Designing a minibinder against a bacterial glutaredoxin

An active-site cysteine is the most distinctive residue of the binding site on this bacterial glutaredoxin. The same surface presents a phenylalanine, several positive charges and a loop bearing a tryptophan and a proline. Every structure here is computed, and every effect on binding comes from calculation rather than experiment.

Target sequence: MDEALSQRIQGLIEGHRVVLFMKGNKMFPQCGFSAQVLGILKEVGVDFEAHNILADPELRQGLKEYSNWPTFPQLYVKGKLVGGCDIVTQLYESGDLVPLLQQDA

Starting minibinder, 85 residues: GEREITKEELLELLREGFEEEKEWAKLARERGPAIARQAIFDLIFDKYQEKYGEPSPEEVKNLEKAFEEHEPELKKLFEELLEEQ

Modelled complex:
């Protein structure tokens, strides 16, 4: 992967505590998987940034390489990939997501 | 009104998307069935967007409905394409 793209991706992931890469944006999700994660984060009420990978094909492909994770959405917390829709949903339903988002509480 | 996406169209979208993303398709299968399922949808969705532009909310609903209706056949094609690698 291009070093400039890698640094851009690292900057996005590390630039906020909770970062979601999704199909669509916070106002208009464009996929049921992305909408599910977005809905969970809004229900929890955590502050997060969202990035629409449909608008940025270079970012979309670069994130797969960066994370070694082939699907979207991708949720990052404190610079670490938590997972996609299935994992985030499982964590939420088991009561493990909120502690992970808060970790230092 | 509503345009339905045929099984044949869905299978062709998957085949075409797979051709462009073979490495990621293989990784998704290695990650497990839930990730593989999401990857199949992503391959279809991304190819649809490439051919027709960003889908409207109605078009997304139609894609999701067609995906769910034909999921066994899509899964079978996905596995066949991987075996050809």
């Amino acid at each position: 992967m291009d070093e400039a793209l890698s640094q851009r991706i690292q900057g996005l992931i590390e630039g906020h505590r909770v970062v979601l890469f999704m199909k669509g944006n916070k106002m208009f999700p464009q996929c049921g998987f992305s909408a599910q994660v977005l809905g969970i984060l809004k229900e929890v009420g955590v502050d997060f940034e969202a990035h629409n990978i449909l608008a940025d094909p270079e970012l979309r492909q670069g994130l797969k390489e960066y994370s070694n994770w082939p699907t979207f959405p991708q949720l990052y917390v404190k610079g670490k990939l938590v997972g996609g829709c299935d994992i985030v949903t499982q964590l939420y339903e088991s009561g493990d997501l909120v502690p992970l988002l808060q970790q230092d509480a | 009104g509503e345009r339905e996406i045929t099984k044949e169209e869905l299978l062709e979208l998957l085949r075409e998307g797979f051709e462009e993303e073979k490495e990621w398709a293989k990784l998704a299968r290695e990650r497990g069935p839930a990730i593989a399922r999401q990857a199949i949808f992503d391959l279809i969705f991304d190819k649809y967007q490439e051919k027709y532009g960003e889908p409207s909310p109605e078009e997304v609903k139609n894609l999701e409905k067609a995906f769910e209706e034909h999921e066994p056949e899509l899964k079978k094609l996905f596995e066949e394409l991987l075996e050809e690698q």

On binder helix 1, E21 pairs with target K64 and hydrogen-bonds to Q61, while W24, L27, A28 and R31 line the target's N68 to P70 loop. Helix 2 crosses the site from target D86 to L54, and E64 on helix 3 hydrogen-bonds to the backbone of target G32. Each variant carries one edit to the incumbent, the best binder design so far, and is compared with it.

Variant 1. With D to F at position 46, predicted binding is preserved. The helix 2 aspartate forms salt bridges with target K23 and R60, whereas phenylalanine lies against both and also reaches I53 and L54. Nonpolar contact probably compensates for the lost charge pairs, since lysine and arginine have long hydrocarbon stems. The incumbent keeps D46.

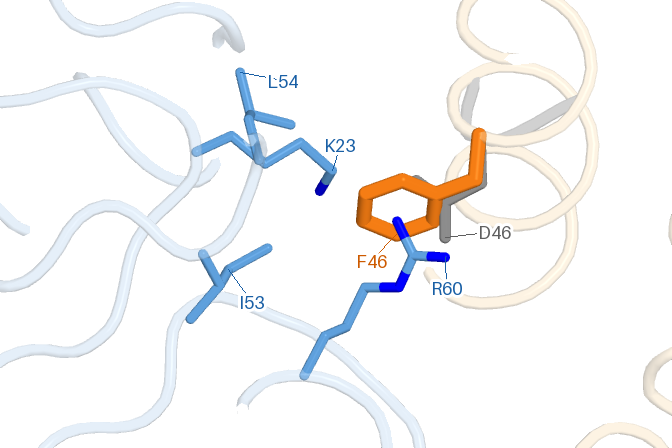
D to F at position 46, with the old side chain in gray, the new one in orange and target K23, I53, L54 and R60 in blue. In every panel, a dashed line is a polar contact in that particular model; the text goes by what most predictions agree on, which may be fewer bonds.

Variant 2. F to L at position 45 is computed to be strongly unfavorable. The helix 2 ring rests against target K23, Q30 and L54, and with leucine the binder cannot be placed reliably. Leucine is also hydrophobic, so the ring's breadth seems to matter. F45 stays.

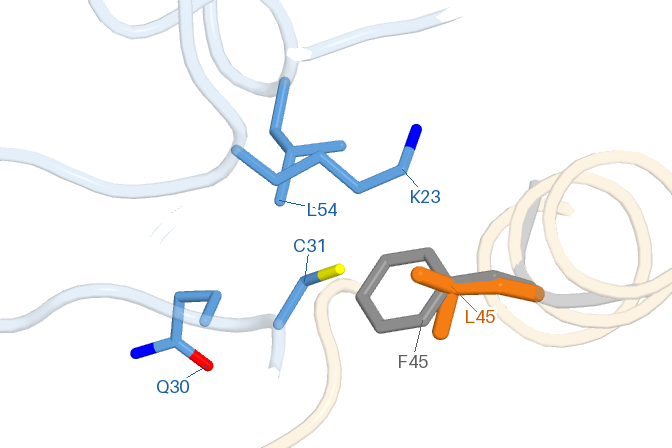
F to L at position 45, overlaid on the incumbent's pose, with target K23, Q30, C31 and L54.

Variant 3. If I to M at position 35 is introduced, binding is expected to weaken sharply. Isoleucine on helix 2 meets target W69, while methionine yields no dependable model of the complex. A stiff, branched side chain may support the tryptophan better than a flexible one. The edit is dropped.

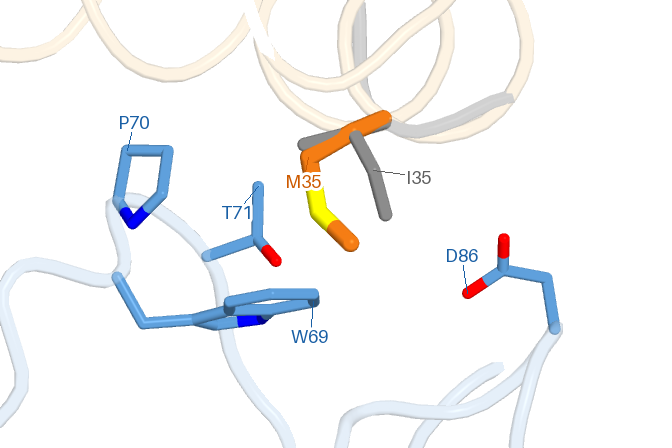
I to M at position 35, overlaid on the incumbent's pose, with target W69, P70, T71 and D86.

Variant 4. The variant with Q to R at position 38 looks, in the model, like a far worse binder than the incumbent. Glutamine on helix 2 sits against target F33 and T71. Arginine leaves the binding mode uncertain, perhaps because this space cannot accept a longer, charged group. Arginine is not kept.

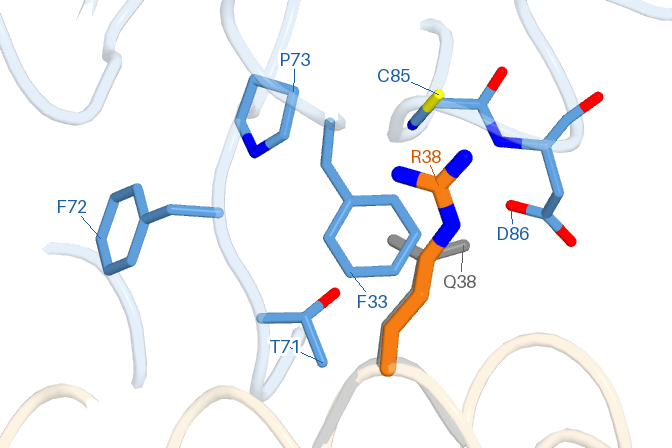
Q to R at position 38, overlaid on the incumbent's pose, with target F33, T71, F72 and D86.

Variant 5. V to F at position 60 gives a much worse predicted binder than the incumbent. This helix 3 valine only grazes target Q30, yet with phenylalanine no convincing complex emerges. A light contact need not mean spare room, and the ring may crowd the target or the binder's own helices. Valine remains.

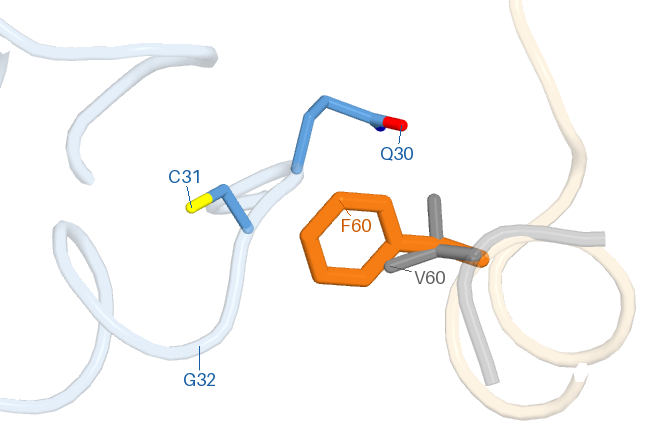
V to F at position 60, overlaid on the incumbent's pose, with target Q30, C31 and G32.

Variant 6. With V to H at position 60, predicted binding is greatly diminished. Valine's slight touch on target Q30 again gives way to an uncertain placement. Histidine is smaller and more polar than phenylalanine, which suggests that ring shape matters more here than polarity. The incumbent stands.

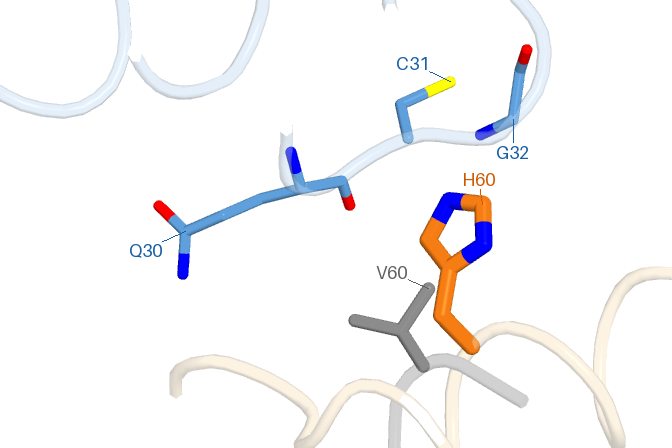
V to H at position 60, beside target Q30, C31 and G32.

Variant 7. W to E at position 24 is modelled as highly unfavorable. The helix 1 tryptophan spreads across target K64, E65 and P70, and the glutamate variant has no trustworthy fit. Glutamate could in principle pair with K64, but it probably sacrifices too much surface and may repel E65. W24 is retained.

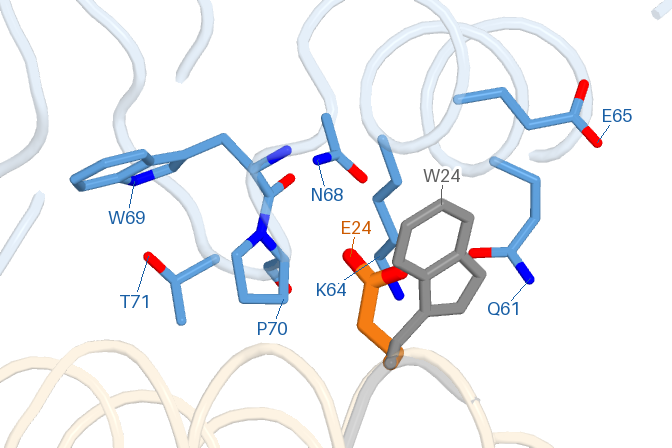
W to E at position 24, overlaid on the incumbent's pose, with target K64, E65, W69 and P70.

Variant 8. If Q to A at position 38 is introduced, binding is predicted to weaken greatly. No reliable arrangement replaces the one in which glutamine meets target F33 and T71. A methyl group is probably too short to bridge them, so both too little and too much side chain appear costly. Alanine is set aside.

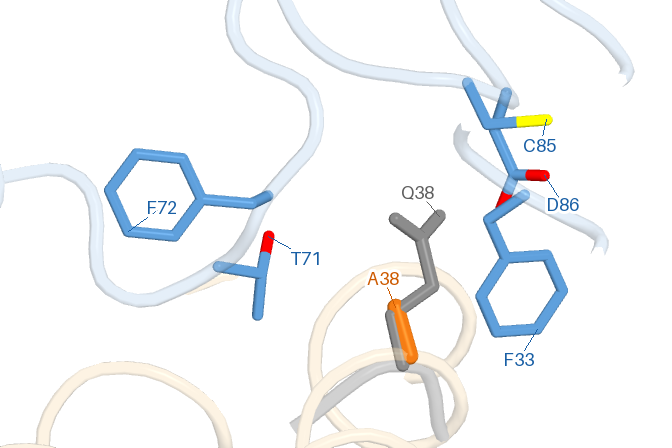
Q to A at position 38, among target F33, T71, F72, C85 and D86.

Variant 9. The variant with D to G at position 42 looks like a far poorer binder in the calculation. This helix 2 aspartate forms a salt bridge with target K23 and a hydrogen bond to the F72 backbone. With glycine the complex is ill defined, plausibly because the carboxylate is gone and the helix is looser. D42 stays.

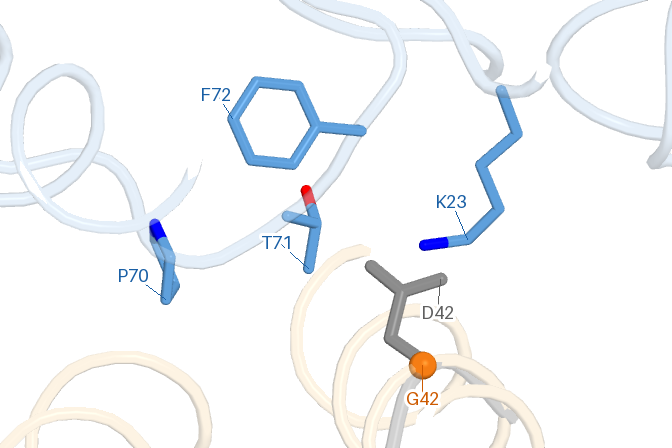
D to G at position 42, overlaid on the incumbent's pose, with target K23, P70, T71 and F72.

Variant 10. D to G at position 46 makes a much worse predicted binder than the incumbent. The salt bridges to target K23 and R60 are removed, and the binder's position becomes doubtful. Phenylalanine gives up the same charge, so the likely difference is that glycine offers no packing in return and destabilizes helices. The edit is discarded.

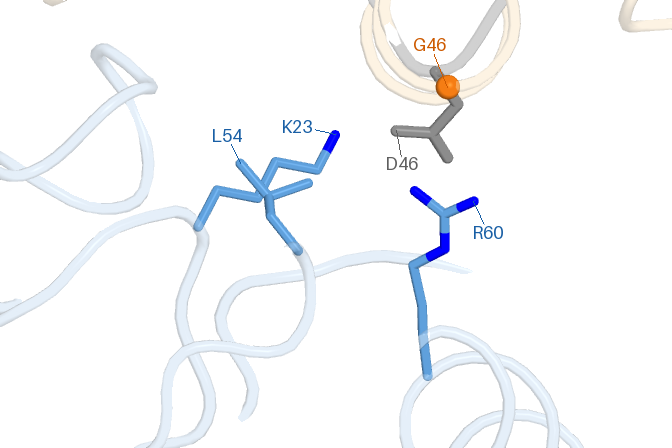
D to G at position 46, facing target K23, L54 and R60.

Variant 11. With L to M at position 27, modelled binding is preserved. Both side chains reach from helix 1 to target N68 and P70. This patch seems to ask for nonpolar surface of about this size, with some freedom of shape. The incumbent keeps leucine.

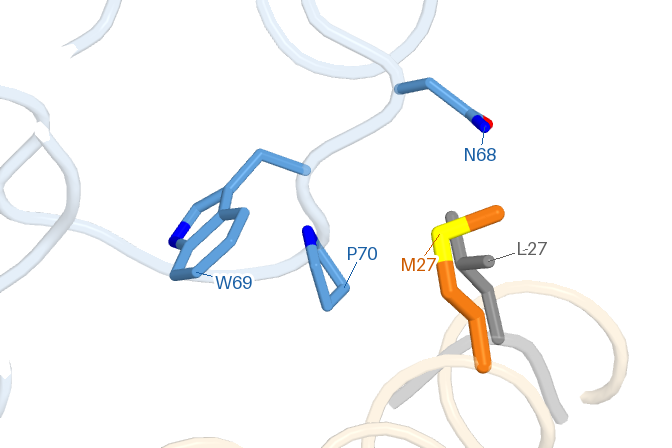
L to M at position 27, against target N68, W69 and P70.

Variant 12. D to A at position 46 is predicted to be unfavorable. Alanine cannot reproduce aspartate's pairing with target K23 and R60, and no firm placement is found. The penalty is milder than for glycine, possibly because alanine supports the helix. D46 remains.

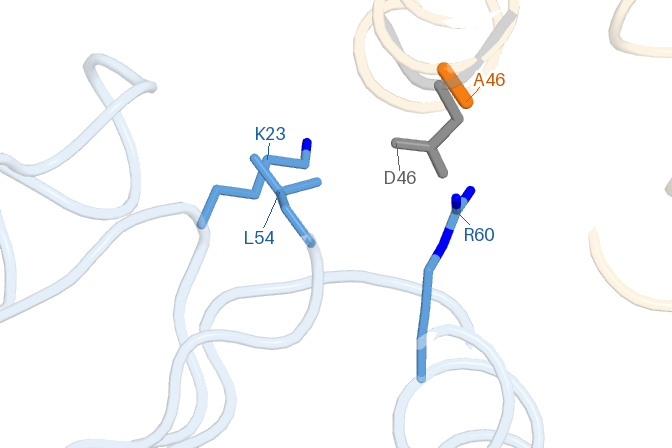
D to A at position 46, facing target K23, L54 and R60.

Variant 13. If L to P at position 27 is introduced, binding is expected to weaken. Leucine covers target N68 and P70, whereas proline's contacts cannot be assigned with confidence. Proline lacks the backbone amide hydrogen that a helix uses and probably distorts helix 1. Leucine is kept.

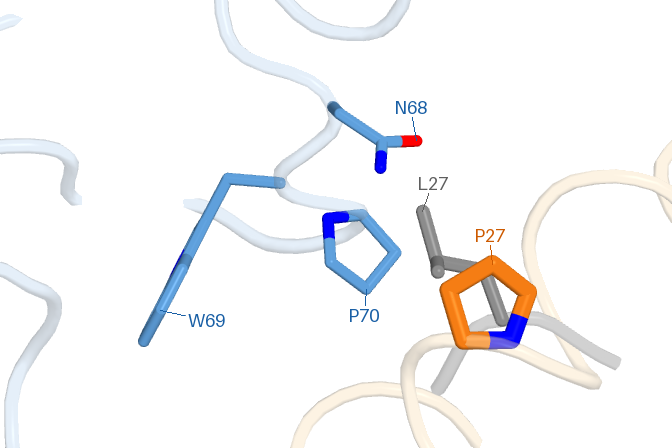
L to P at position 27, beside target N68, W69 and P70.

Variant 14. The variant with R to K at position 31 looks, by prediction, like a better binder than the incumbent. Arginine on helix 1 leans on target W69 and hydrogen-bonds to the N68 backbone. Lysine gives up that bond but lies along both W69 and P70, and its slimmer chain may suit these rings better. Elsewhere, binder E54 gains a hydrogen bond to target Q30, and binder E21 loses its bond to Q61. This variant becomes the incumbent.

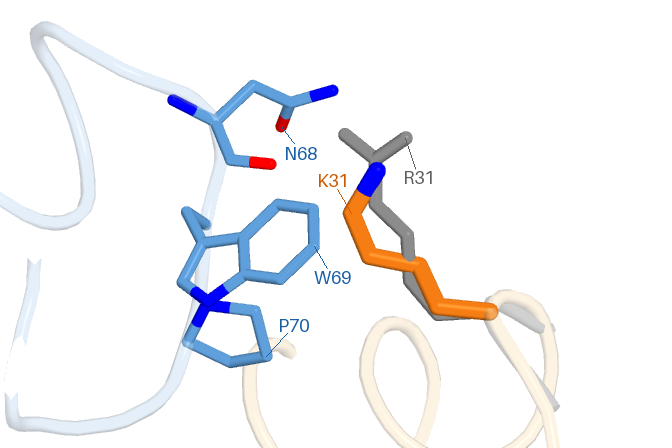
R to K at position 31, alongside target N68, W69 and P70.

Variant 15. E to K at position 54 gives a far worse computed binder than the new incumbent. The glutamate, in a binder loop, hydrogen-bonds to target Q30, which lysine scarcely reaches. The bond from binder E21 to target Q61 returns. These small changes hardly explain so large a loss, and the charge reversal may contribute. E54 stays.

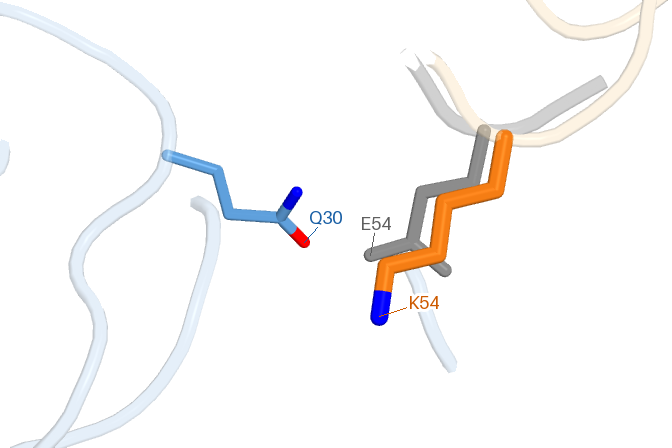
E to K at position 54, near target Q30.

Variant 16. With V to Y at position 60, predicted binding is severely diminished. Valine now brushes target Q30 and C31, while tyrosine leaves no credible docking. As with phenylalanine and histidine, a ring appears too bulky for this part of helix 3. Valine is retained.

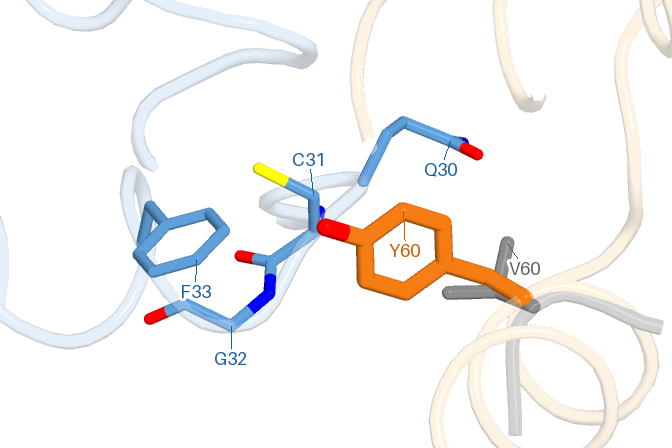
V to Y at position 60, overlaid on the incumbent's pose, with target Q30, C31, G32 and F33.

Variant 17. Q to N at position 38 is computed to be strongly favorable. Asparagine keeps glutamine's contacts with target F33 and T71 and adds a hydrogen bond to the F72 backbone. Being one methylene shorter, it seems to hold its amide at a better distance. Elsewhere, binder E21 regains its bond to target Q61, binder D46 gains packing against R60, and binder Q49 bonds to the L54 backbone. Binder I35 loses a contact with target P70, and binder E54 loses its bond to Q30, so that bond appears dispensable. The edit is carried forward.

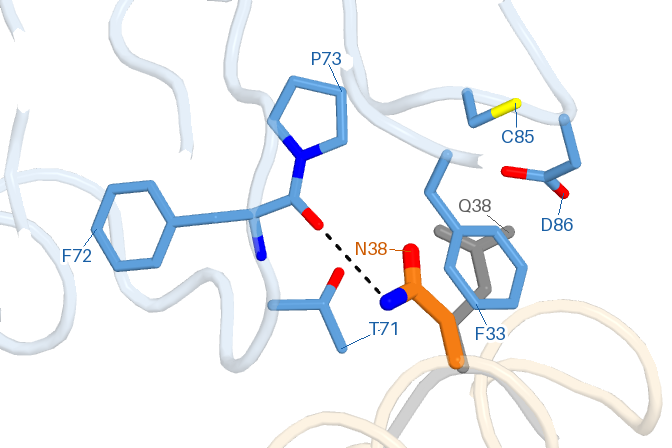
Q to N at position 38, among target F33, T71, F72, P73, C85 and D86.

The best design combines R to K at position 31 with Q to N at position 38. It is predicted to bind far better than the starting design, and its interface is modelled with confidence.

Final sequence: GEREITKEELLELLREGFEEEKEWAKLAREKGPAIARNAIFDLIFDKYQEKYGEPSPEEVKNLEKAFEEHEPELKKLFEELLEEQ

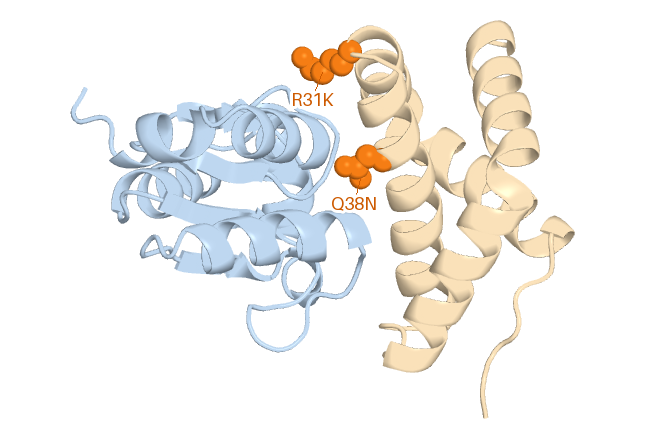
The whole final complex, with the target in pale blue, the binder in pale orange and the changed side chains, K31 and N38, as orange spheres.

The predictions favor a binder whose helix 2 combines closely fitted polar groups with nonpolar packing. Position 38 prefers a short amide and position 42 an aspartate, both bonding to the backbone of target F72, with the aspartate also pairing with K23. Position 35 favors branched isoleucine against target W69, and position 45 an aromatic ring against K23 and L54. Position 46 needs enough side chain to engage target K23 and R60, by charge or by packing. Binder F41 covers target C31 and F33, though alternatives there are untested.

On helix 1, the predictions favor tryptophan at 24, leucine or methionine at 27 and lysine at 31, all gathered around target P70. They argue against rings at 60, lysine at 54, arginine or alanine at 38, proline at 27, and cutting position 42 down to glycine or position 46 to glycine or alanine.